Side-chain substitutions in a minibinder against a Hepatospora eriocheir Myb-like protein

The binder covers a largely helical surface of the Myb-like domain-containing protein from Hepatospora eriocheir, where hydrophobic side chains lie among asparagines, glutamates and a lysine. It has 93 residues and meets this surface with its first two helices. Nothing here is measured: the structures and all changes in binding are computed predictions.

Target sequence: MLREIINKLVNKYGITNWNKISIILNRKYNINITSKECKEVYDNKEYISIDVNLLLNIYEEYPNQWNTISDVISKFYNKKVTNKNCYKEYLKIIRDLSKVK

Starting binder sequence: NSLSASELEDLRLDMEFRRLFRRTFRSNYSEEQKFFFIRNMLNYSSAVRNAKSPKAKEKARKSMRKYFKELEKELKEDEEESGDSDDDKKKSQ

Predicted structure:
Amino acid sequence: MLREIINKLVNKYGITNWNKISIILNRKYNINITSKECKEVYDNKEYISIDVNLLLNIYEEYPNQWNTISDVISKFYNKKVTNKNCYKEYLKIIRDLSKVK
Amino acid sequence: NSLSASELEDLRLDMEFRRLFRRTFRSNYSEEQKFFFIRNMLNYSSAVRNAKSPKAKEKARKSMRKYFKELEKELKEDEEESGDSDDDKKKSQ
């Protein structure tokens, strides 16, 4: 969803208008995202949202083994899900659980 | 301070989810069959989490419990076929 919306906005406003794209996401879609985060999502065009329960349970089997986690999750979704994607999703979960900043 | 009955039941189901996930993942089933079981587990958990009323939530919990019972039966049968499930009946002295 988020990546599809960002792709549509990039097609309309170009790759030089990340501030404008972030403002539209905040105002029209109620998605709290910075311009830097918009660019990161777009640049990682294979970025995939991962089910929290799936990721946490796979992490328990392979703690900090991001290449292995990536391989398992990629097979589960039948899509390439990079180790960087998995790690970013994990950090989001940890941040939300701590409710810090 | 104290958890409600609803919160305690959700915690119990979450703990059972994690236990069955680990058993499924470590089982002798093919990767395809493991993922089928895990997708079902995730779907049932999501249905409980997303339920809009107490009645809908309890119905989703019942479905999840039924699935967990069926999954545990499949896992026990798999463990018995592999010979890992020698039980205490042989050590009844």

Substitutions are always in the binder. Each variant is built on the current lead, initially the starting design, and its substitutions are carried forward only if it is predicted to bind better.

Variant 1. F35T/L42A alters helix 2, where Phe35 packs against target Val72, Lys75 and Phe76, and Leu42 against target Asn53, Leu54 and Phe76. The variant is predicted to bind better and becomes the current lead. Thr35 touches only Phe76, while Ala42 meets Asp51 and Leu54. Binder Asp14, Phe17 and Arg18 gain contacts with target Asn53, Leu54 and Asn57, respectively, although binder Phe21, Phe25 and Arg39 lose some packing. The smaller side chains may let the helices settle differently, but neither can be credited alone.

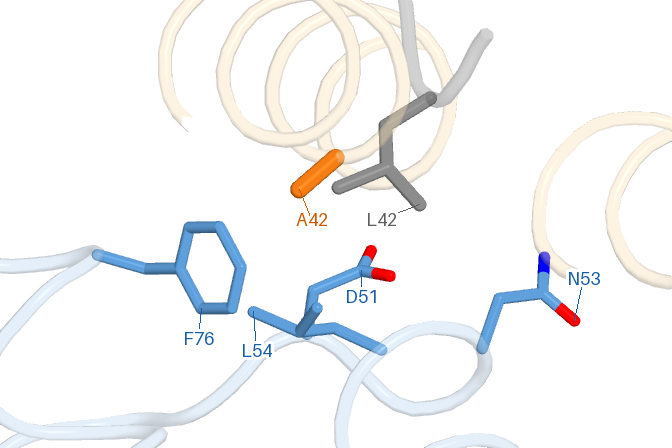
L42A beside target Asp51, Asn53, Leu54 and Phe76, with the old side chain in gray, the new in orange and target residues in blue. The close-ups each come from a single predicted structure, whose polar contacts are dashed; the text goes by what most predictions agree on, which may be fewer bonds.

Variant 2. F17Y/F25R changes two rings on helix 1. Phe17 rests on target Asn53, Leu54 and Asn57, and Phe25 on target Glu61 and Tyr62. Predicted binding is far worse. Tyr17 hydrogen-bonds to Asp51 but leaves Asn57. Arg25 forms a salt bridge with Glu61, while binder Arg26 loses its own. The new polar contacts apparently fail to repay the lost packing.

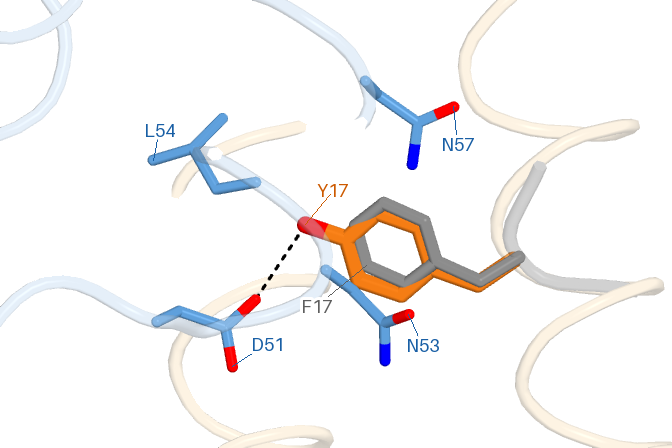
F17Y with target Asp51, Asn53, Leu54 and Asn57.

Variant 3. In D14M/S46T/D78H, binder Asp14 starts out packed against and hydrogen-bonded to target Asn53, Ser46 hydrogen-bonds to target Asp51, and Asp78 has no lasting contact. This combination is predicted to bind better and takes over as the current lead. Met14 keeps the packing without the hydrogen bond, Thr46 preserves the bonds to Asp51, and His78 stays off the interface. Removing negative charge near an acidic surface may help, but the contacts do not explain the gain.

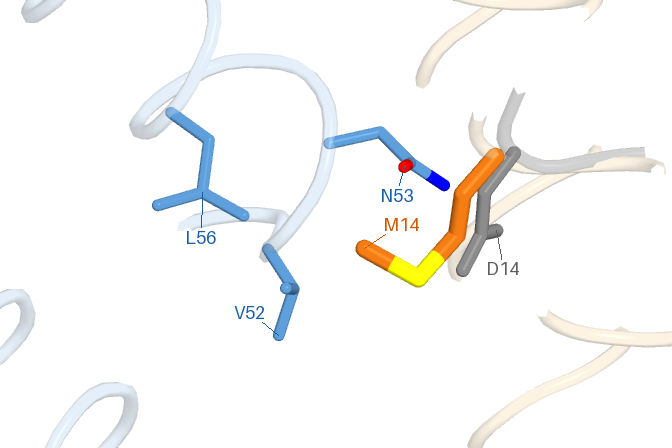
D14M with target Val52, Asn53 and Leu56.

Variant 4. R22A/R26Y/T35E replaces two arginines, which form salt bridges with target Glu60 and Glu61 respectively, and the threonine on target Phe76. The model predicts far worse binding. Ala22 loses contact, Tyr26 packs against and hydrogen-bonds to Glu61, and Glu35 still touches Phe76. The loss of two charge pairs is a likely cause, though an acid beside an aromatic ring may also cost something.

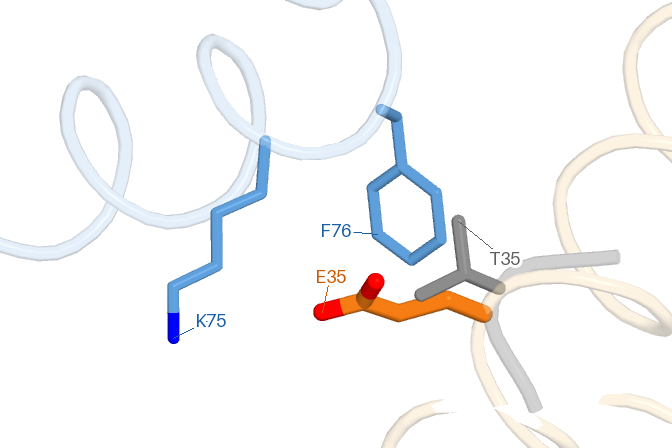
T35E with target Lys75 and Phe76.

Variant 5. Y29F/Q33E/S82T involves a loop, helix 2 and helix 3, at positions with no stable target contact. Predicted binding is essentially unchanged, so the current lead stands. The new residues also stay clear of the target, which probably explains the tolerance.

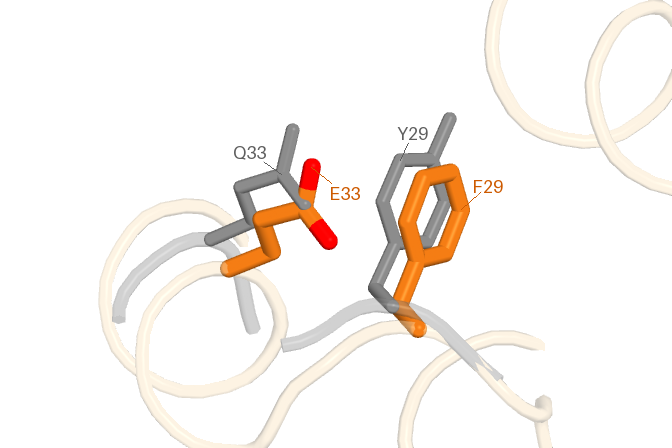
Y29F and Q33E, with no target residue near enough to draw.

Variant 6. R18F/F21N acts on helix 1, where Arg18 lies against target Asn57 and pairs with Glu60, and Phe21 covers target Asn57 and Ile58. The variant is predicted to bind far worse. It cannot be placed reliably on the target, so its contacts are unknown. Phenylalanine cannot supply the charge pair, and asparagine is probably a poor cover for Ile58.

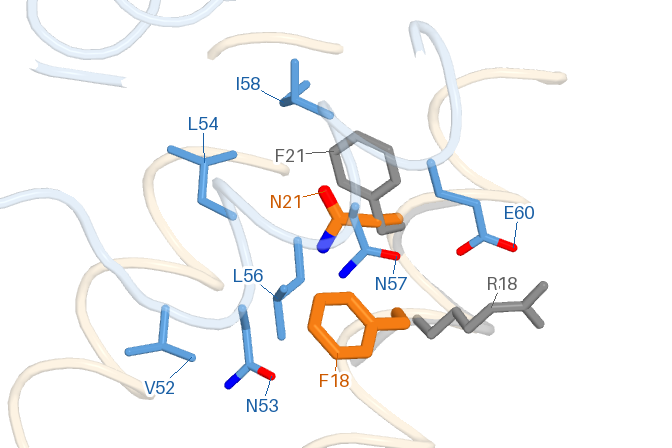
R18F and F21N, overlaid on the earlier design's pose, with target Val52, Asn53, Leu54, Leu56, Asn57, Ile58 and Glu60.

Variant 7. F21P/E31R/R49F removes the ring on target Asn57 and Ile58, the glutamate paired with target Lys75, and the arginine against target Val52. Far worse binding is predicted, with no dependable binding geometry. Proline may disrupt helix 1 as well as remove the ring, and Arg31 would face a like charge.

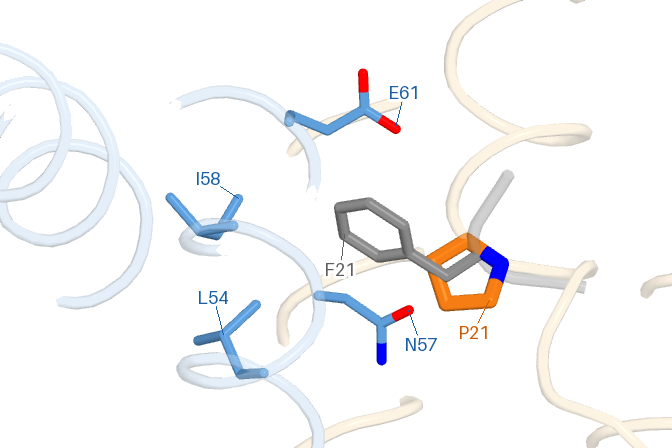
F21P, overlaid on the earlier design's pose, with target Leu54, Asn57, Ile58 and Glu61.

Variant 8. In N1Q/F17Q/E31M, the outgoing Asn1 grazes target Val100, Phe17 sits on target Asn53, Leu54 and Asn57, and Glu31 pairs with target Lys75. Binding is expected to be far worse, and the arrangement of the complex is uncertain. Losing the Phe17 ring is a plausible cause, though it is not separated from the lost salt bridge.

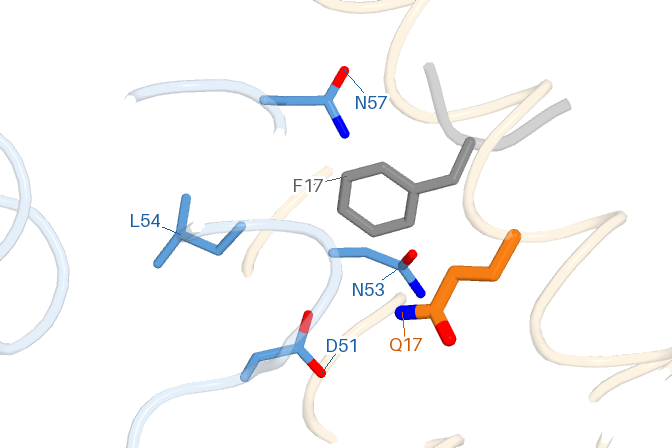
F17Q with target Asp51, Asn53, Leu54 and Asn57.

Variant 9. M14F/F17N/A42R changes three residues around one patch: Met14 touches target Asn53, Phe17 spans target Asn53, Leu54 and Asn57, and Ala42 meets target Asp51 and Leu54. The prediction is for far worse binding, without a trustworthy pose. Asparagine offers little nonpolar surface to Leu54, and arginine may be too large for position 42.

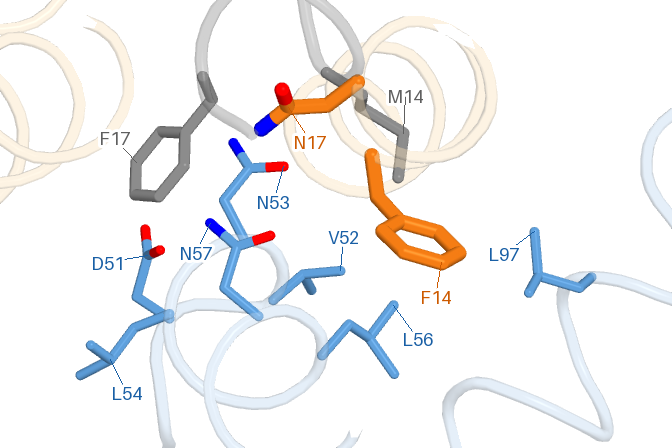
M14F and F17N with target Asp51, Val52, Asn53, Leu54, Leu56, Asn57 and Leu97.

Variant 10. R39N/M64W replaces Arg39, which hydrogen-bonds to the backbone of target Lys75 and Phe76, and Met64, which lies in helix 3 without steady target contact. The pair is predicted to bind far worse and gives no well-defined complex. Asparagine may be too short to reach the target, or tryptophan may disturb the binder's own fold.

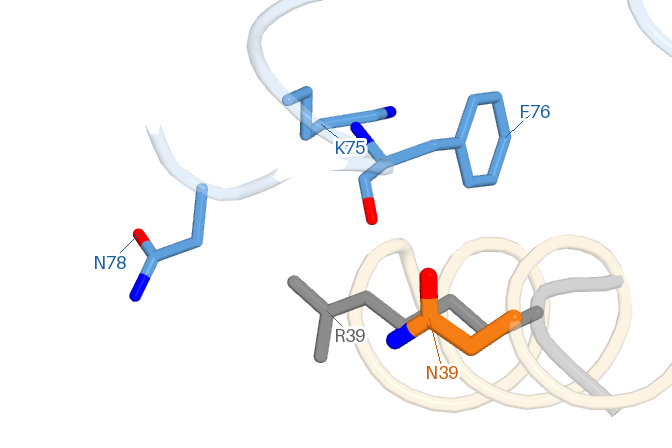
R39N, overlaid on the earlier design's pose, with target Lys75, Phe76 and Asn78.

Variant 11. I38W/A42Y enlarges neighbors on helix 2, Ile38 against target Phe76 and Ala42 against target Asp51 and Leu54. Modelled binding is far worse, and no reliable pose emerges. Two large rings probably crowd this face, consistent with the gain that accompanied smaller residues in variant 1.

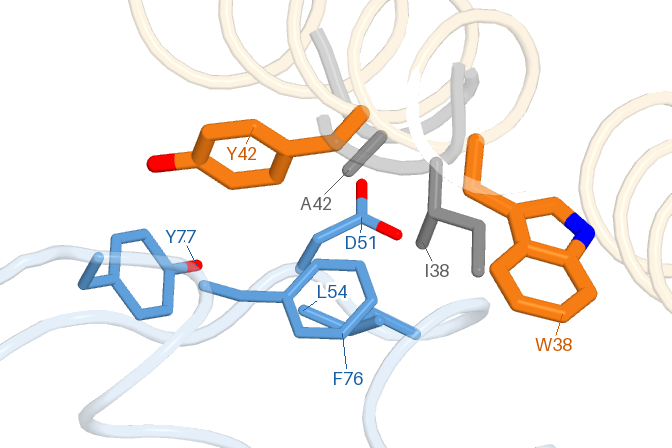
A42Y and I38W with target Asp51, Leu54, Phe76 and Tyr77.

Variant 12. F17K/R39L exchanges the ring on target Asn53, Leu54 and Asn57 and the arginine bonded to the backbone of target Lys75 and Phe76. This variant is predicted to bind far worse, with its placement unresolved. A flexible, charged lysine is probably a poor stand-in for the ring, and leucine cannot make the arginine's hydrogen bonds.

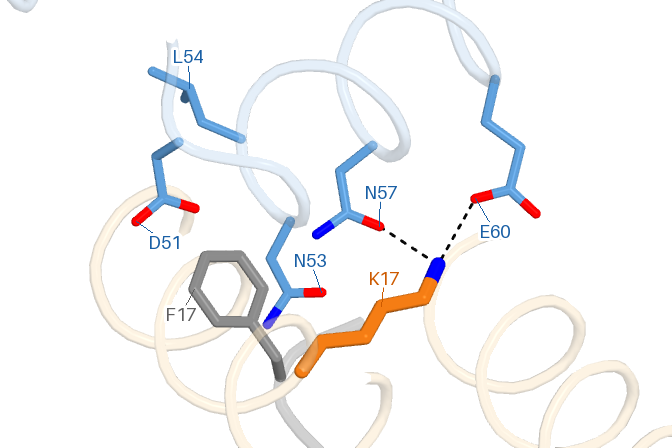
F17K with target Asp51, Asn53, Leu54, Asn57 and Glu60.

Variant 13. E31D/R39M alters the glutamate paired with target Lys75 and the arginine bonded to the backbone of target Lys75 and Phe76. Predicted binding stays about the same, and the current lead is retained. Asp31 makes no lasting contact, while Met39 packs against target Phe76 and Tyr77. Neither polar interaction appears indispensable, perhaps because methionine's aromatic packing compensates.

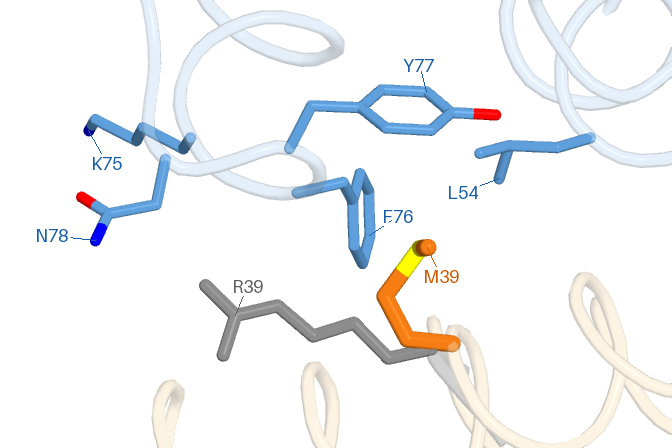
R39M with target Leu54, Lys75, Phe76, Tyr77 and Asn78.

Variant 14. Before L3K/T35A/R39L, Leu3 brushes target Val100, Thr35 touches target Phe76, and Arg39 bonds to the backbone of target Lys75 and Phe76. The variant is predicted to bind worse. Lys3 loses contact, Ala35 stays on Phe76, Leu39 reaches only Tyr77, and binder Phe25 gains Phe76. Leucine may compensate less well than methionine. The milder loss than in variant 12, which shares R39L, suggests that F17K contributes there.

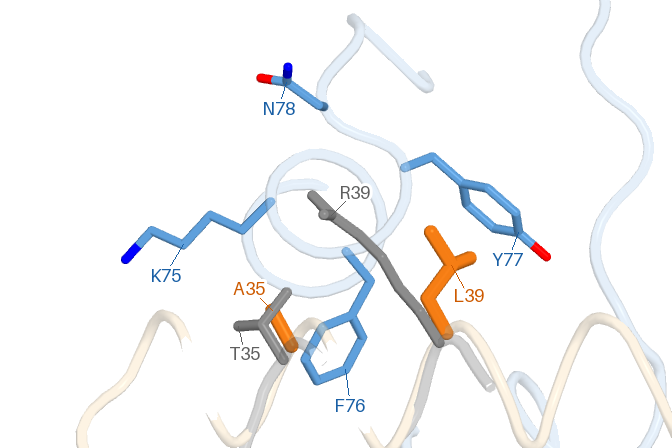
R39L and T35A with target Lys75, Phe76, Tyr77 and Asn78.

Variant 15. R22P/R39Q replaces the arginine paired with target Glu60 and the one bonded to the backbone of target Lys75 and Phe76. Binding is predicted to be far worse. Pro22 only skims Glu61, whereas Gln39 packs against Phe76 and keeps a hydrogen bond to its backbone. Binder Phe21, Phe25 and Thr35 gain packing, but Arg18 leaves target Asn57. The lost salt bridge and a proline within helix 1 are the likelier causes.

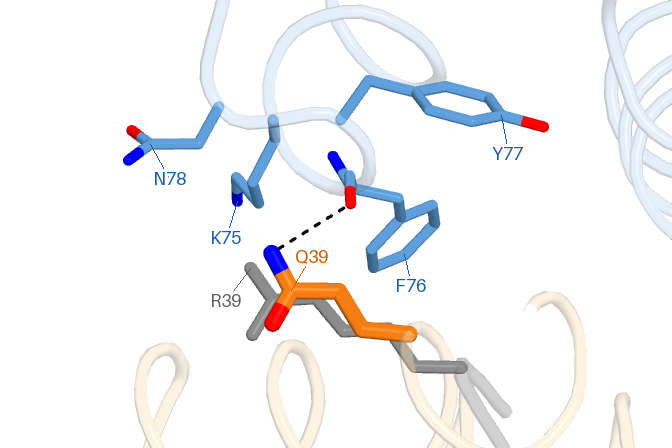
R39Q with target Lys75, Phe76, Tyr77 and Asn78.

Variant 16. F25L/E31Q/R39F changes the ring on target Glu61 and Tyr62, along with the two residues making polar contacts at target Lys75 and Phe76. The computed result is far worse binding and an uncertain pose. Since variant 13 tolerates losing those polar contacts, the missing ring at 25 or a rigid new one at 39 may matter more.

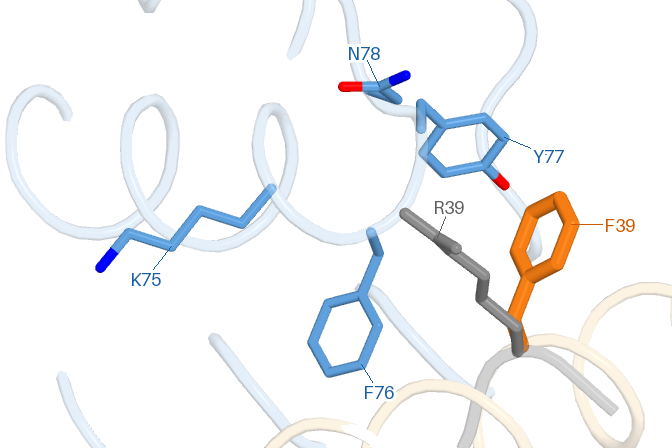
R39F with target Lys75, Phe76, Tyr77 and Asn78.

Variant 17. E31L/S45F replaces the partner of target Lys75 and the serine hydrogen-bonded to target Asp51 and Asn53. It is predicted to bind far worse and cannot be positioned with confidence. Phenylalanine removes the hydroxyl and probably crowds a close polar contact, although Leu31 may contribute.

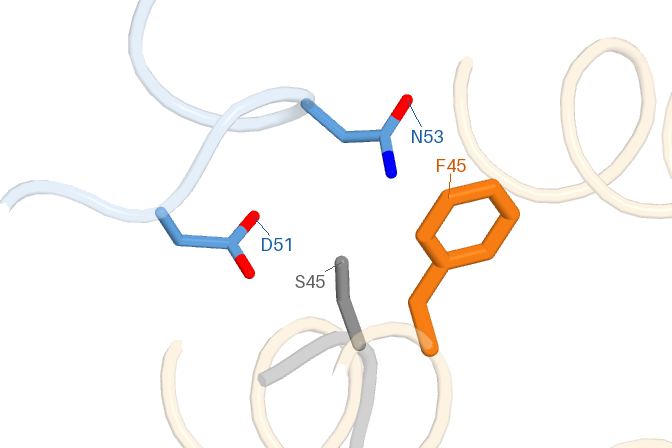
S45F with target Asp51 and Asn53.

The best design overall is variant 3, which carries D14M/F35T/L42A/S46T/D78H. It is predicted to bind better than the starting design, with a confidently modelled interface.

Final binder sequence: NSLSASELEDLRLMMEFRRLFRRTFRSNYSEEQKTFFIRNMANYSTAVRNAKSPKAKEKARKSMRKYFKELEKELKEHEEESGDSDDDKKKSQ

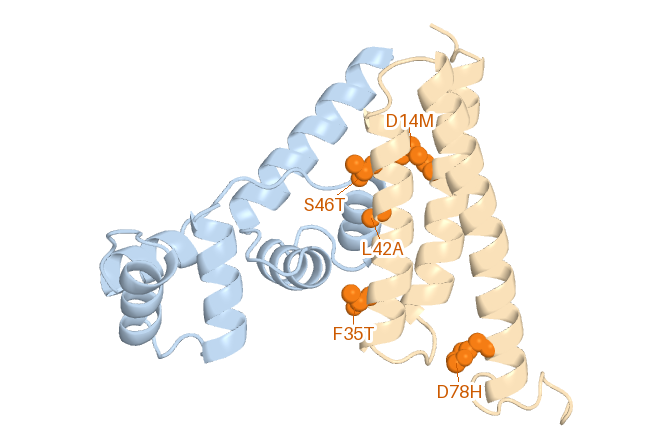
The final complex, with the target in pale blue, the binder in pale orange and side chains that differ from the start as orange spheres.

On helix 1, the predictions favor phenylalanines at 17, 21 and 25, covering the target from Asn53 and Leu54 through Ile58 to Tyr62, with Met14 beside them. Arginines at 18, 22 and 26 complement target Glu60 and Glu61. On helix 2, they favor modest side chains: Thr35 and Ile38 against target Phe76, Ala42 against target Asp51 and Leu54, and small hydroxyl residues at 45 and 46 for the polar patch around Asp51. Position 39 suits a long, flexible arginine or methionine, and the salt bridge from Glu31 to target Lys75 seems dispensable when Met39 is present.

The predictions disfavor replacing the helix 1 rings or arginines, placing proline in that helix, and adding bulk at 38, 42 or 45. Because every variant combines substitutions, these preferences for individual positions remain inferences.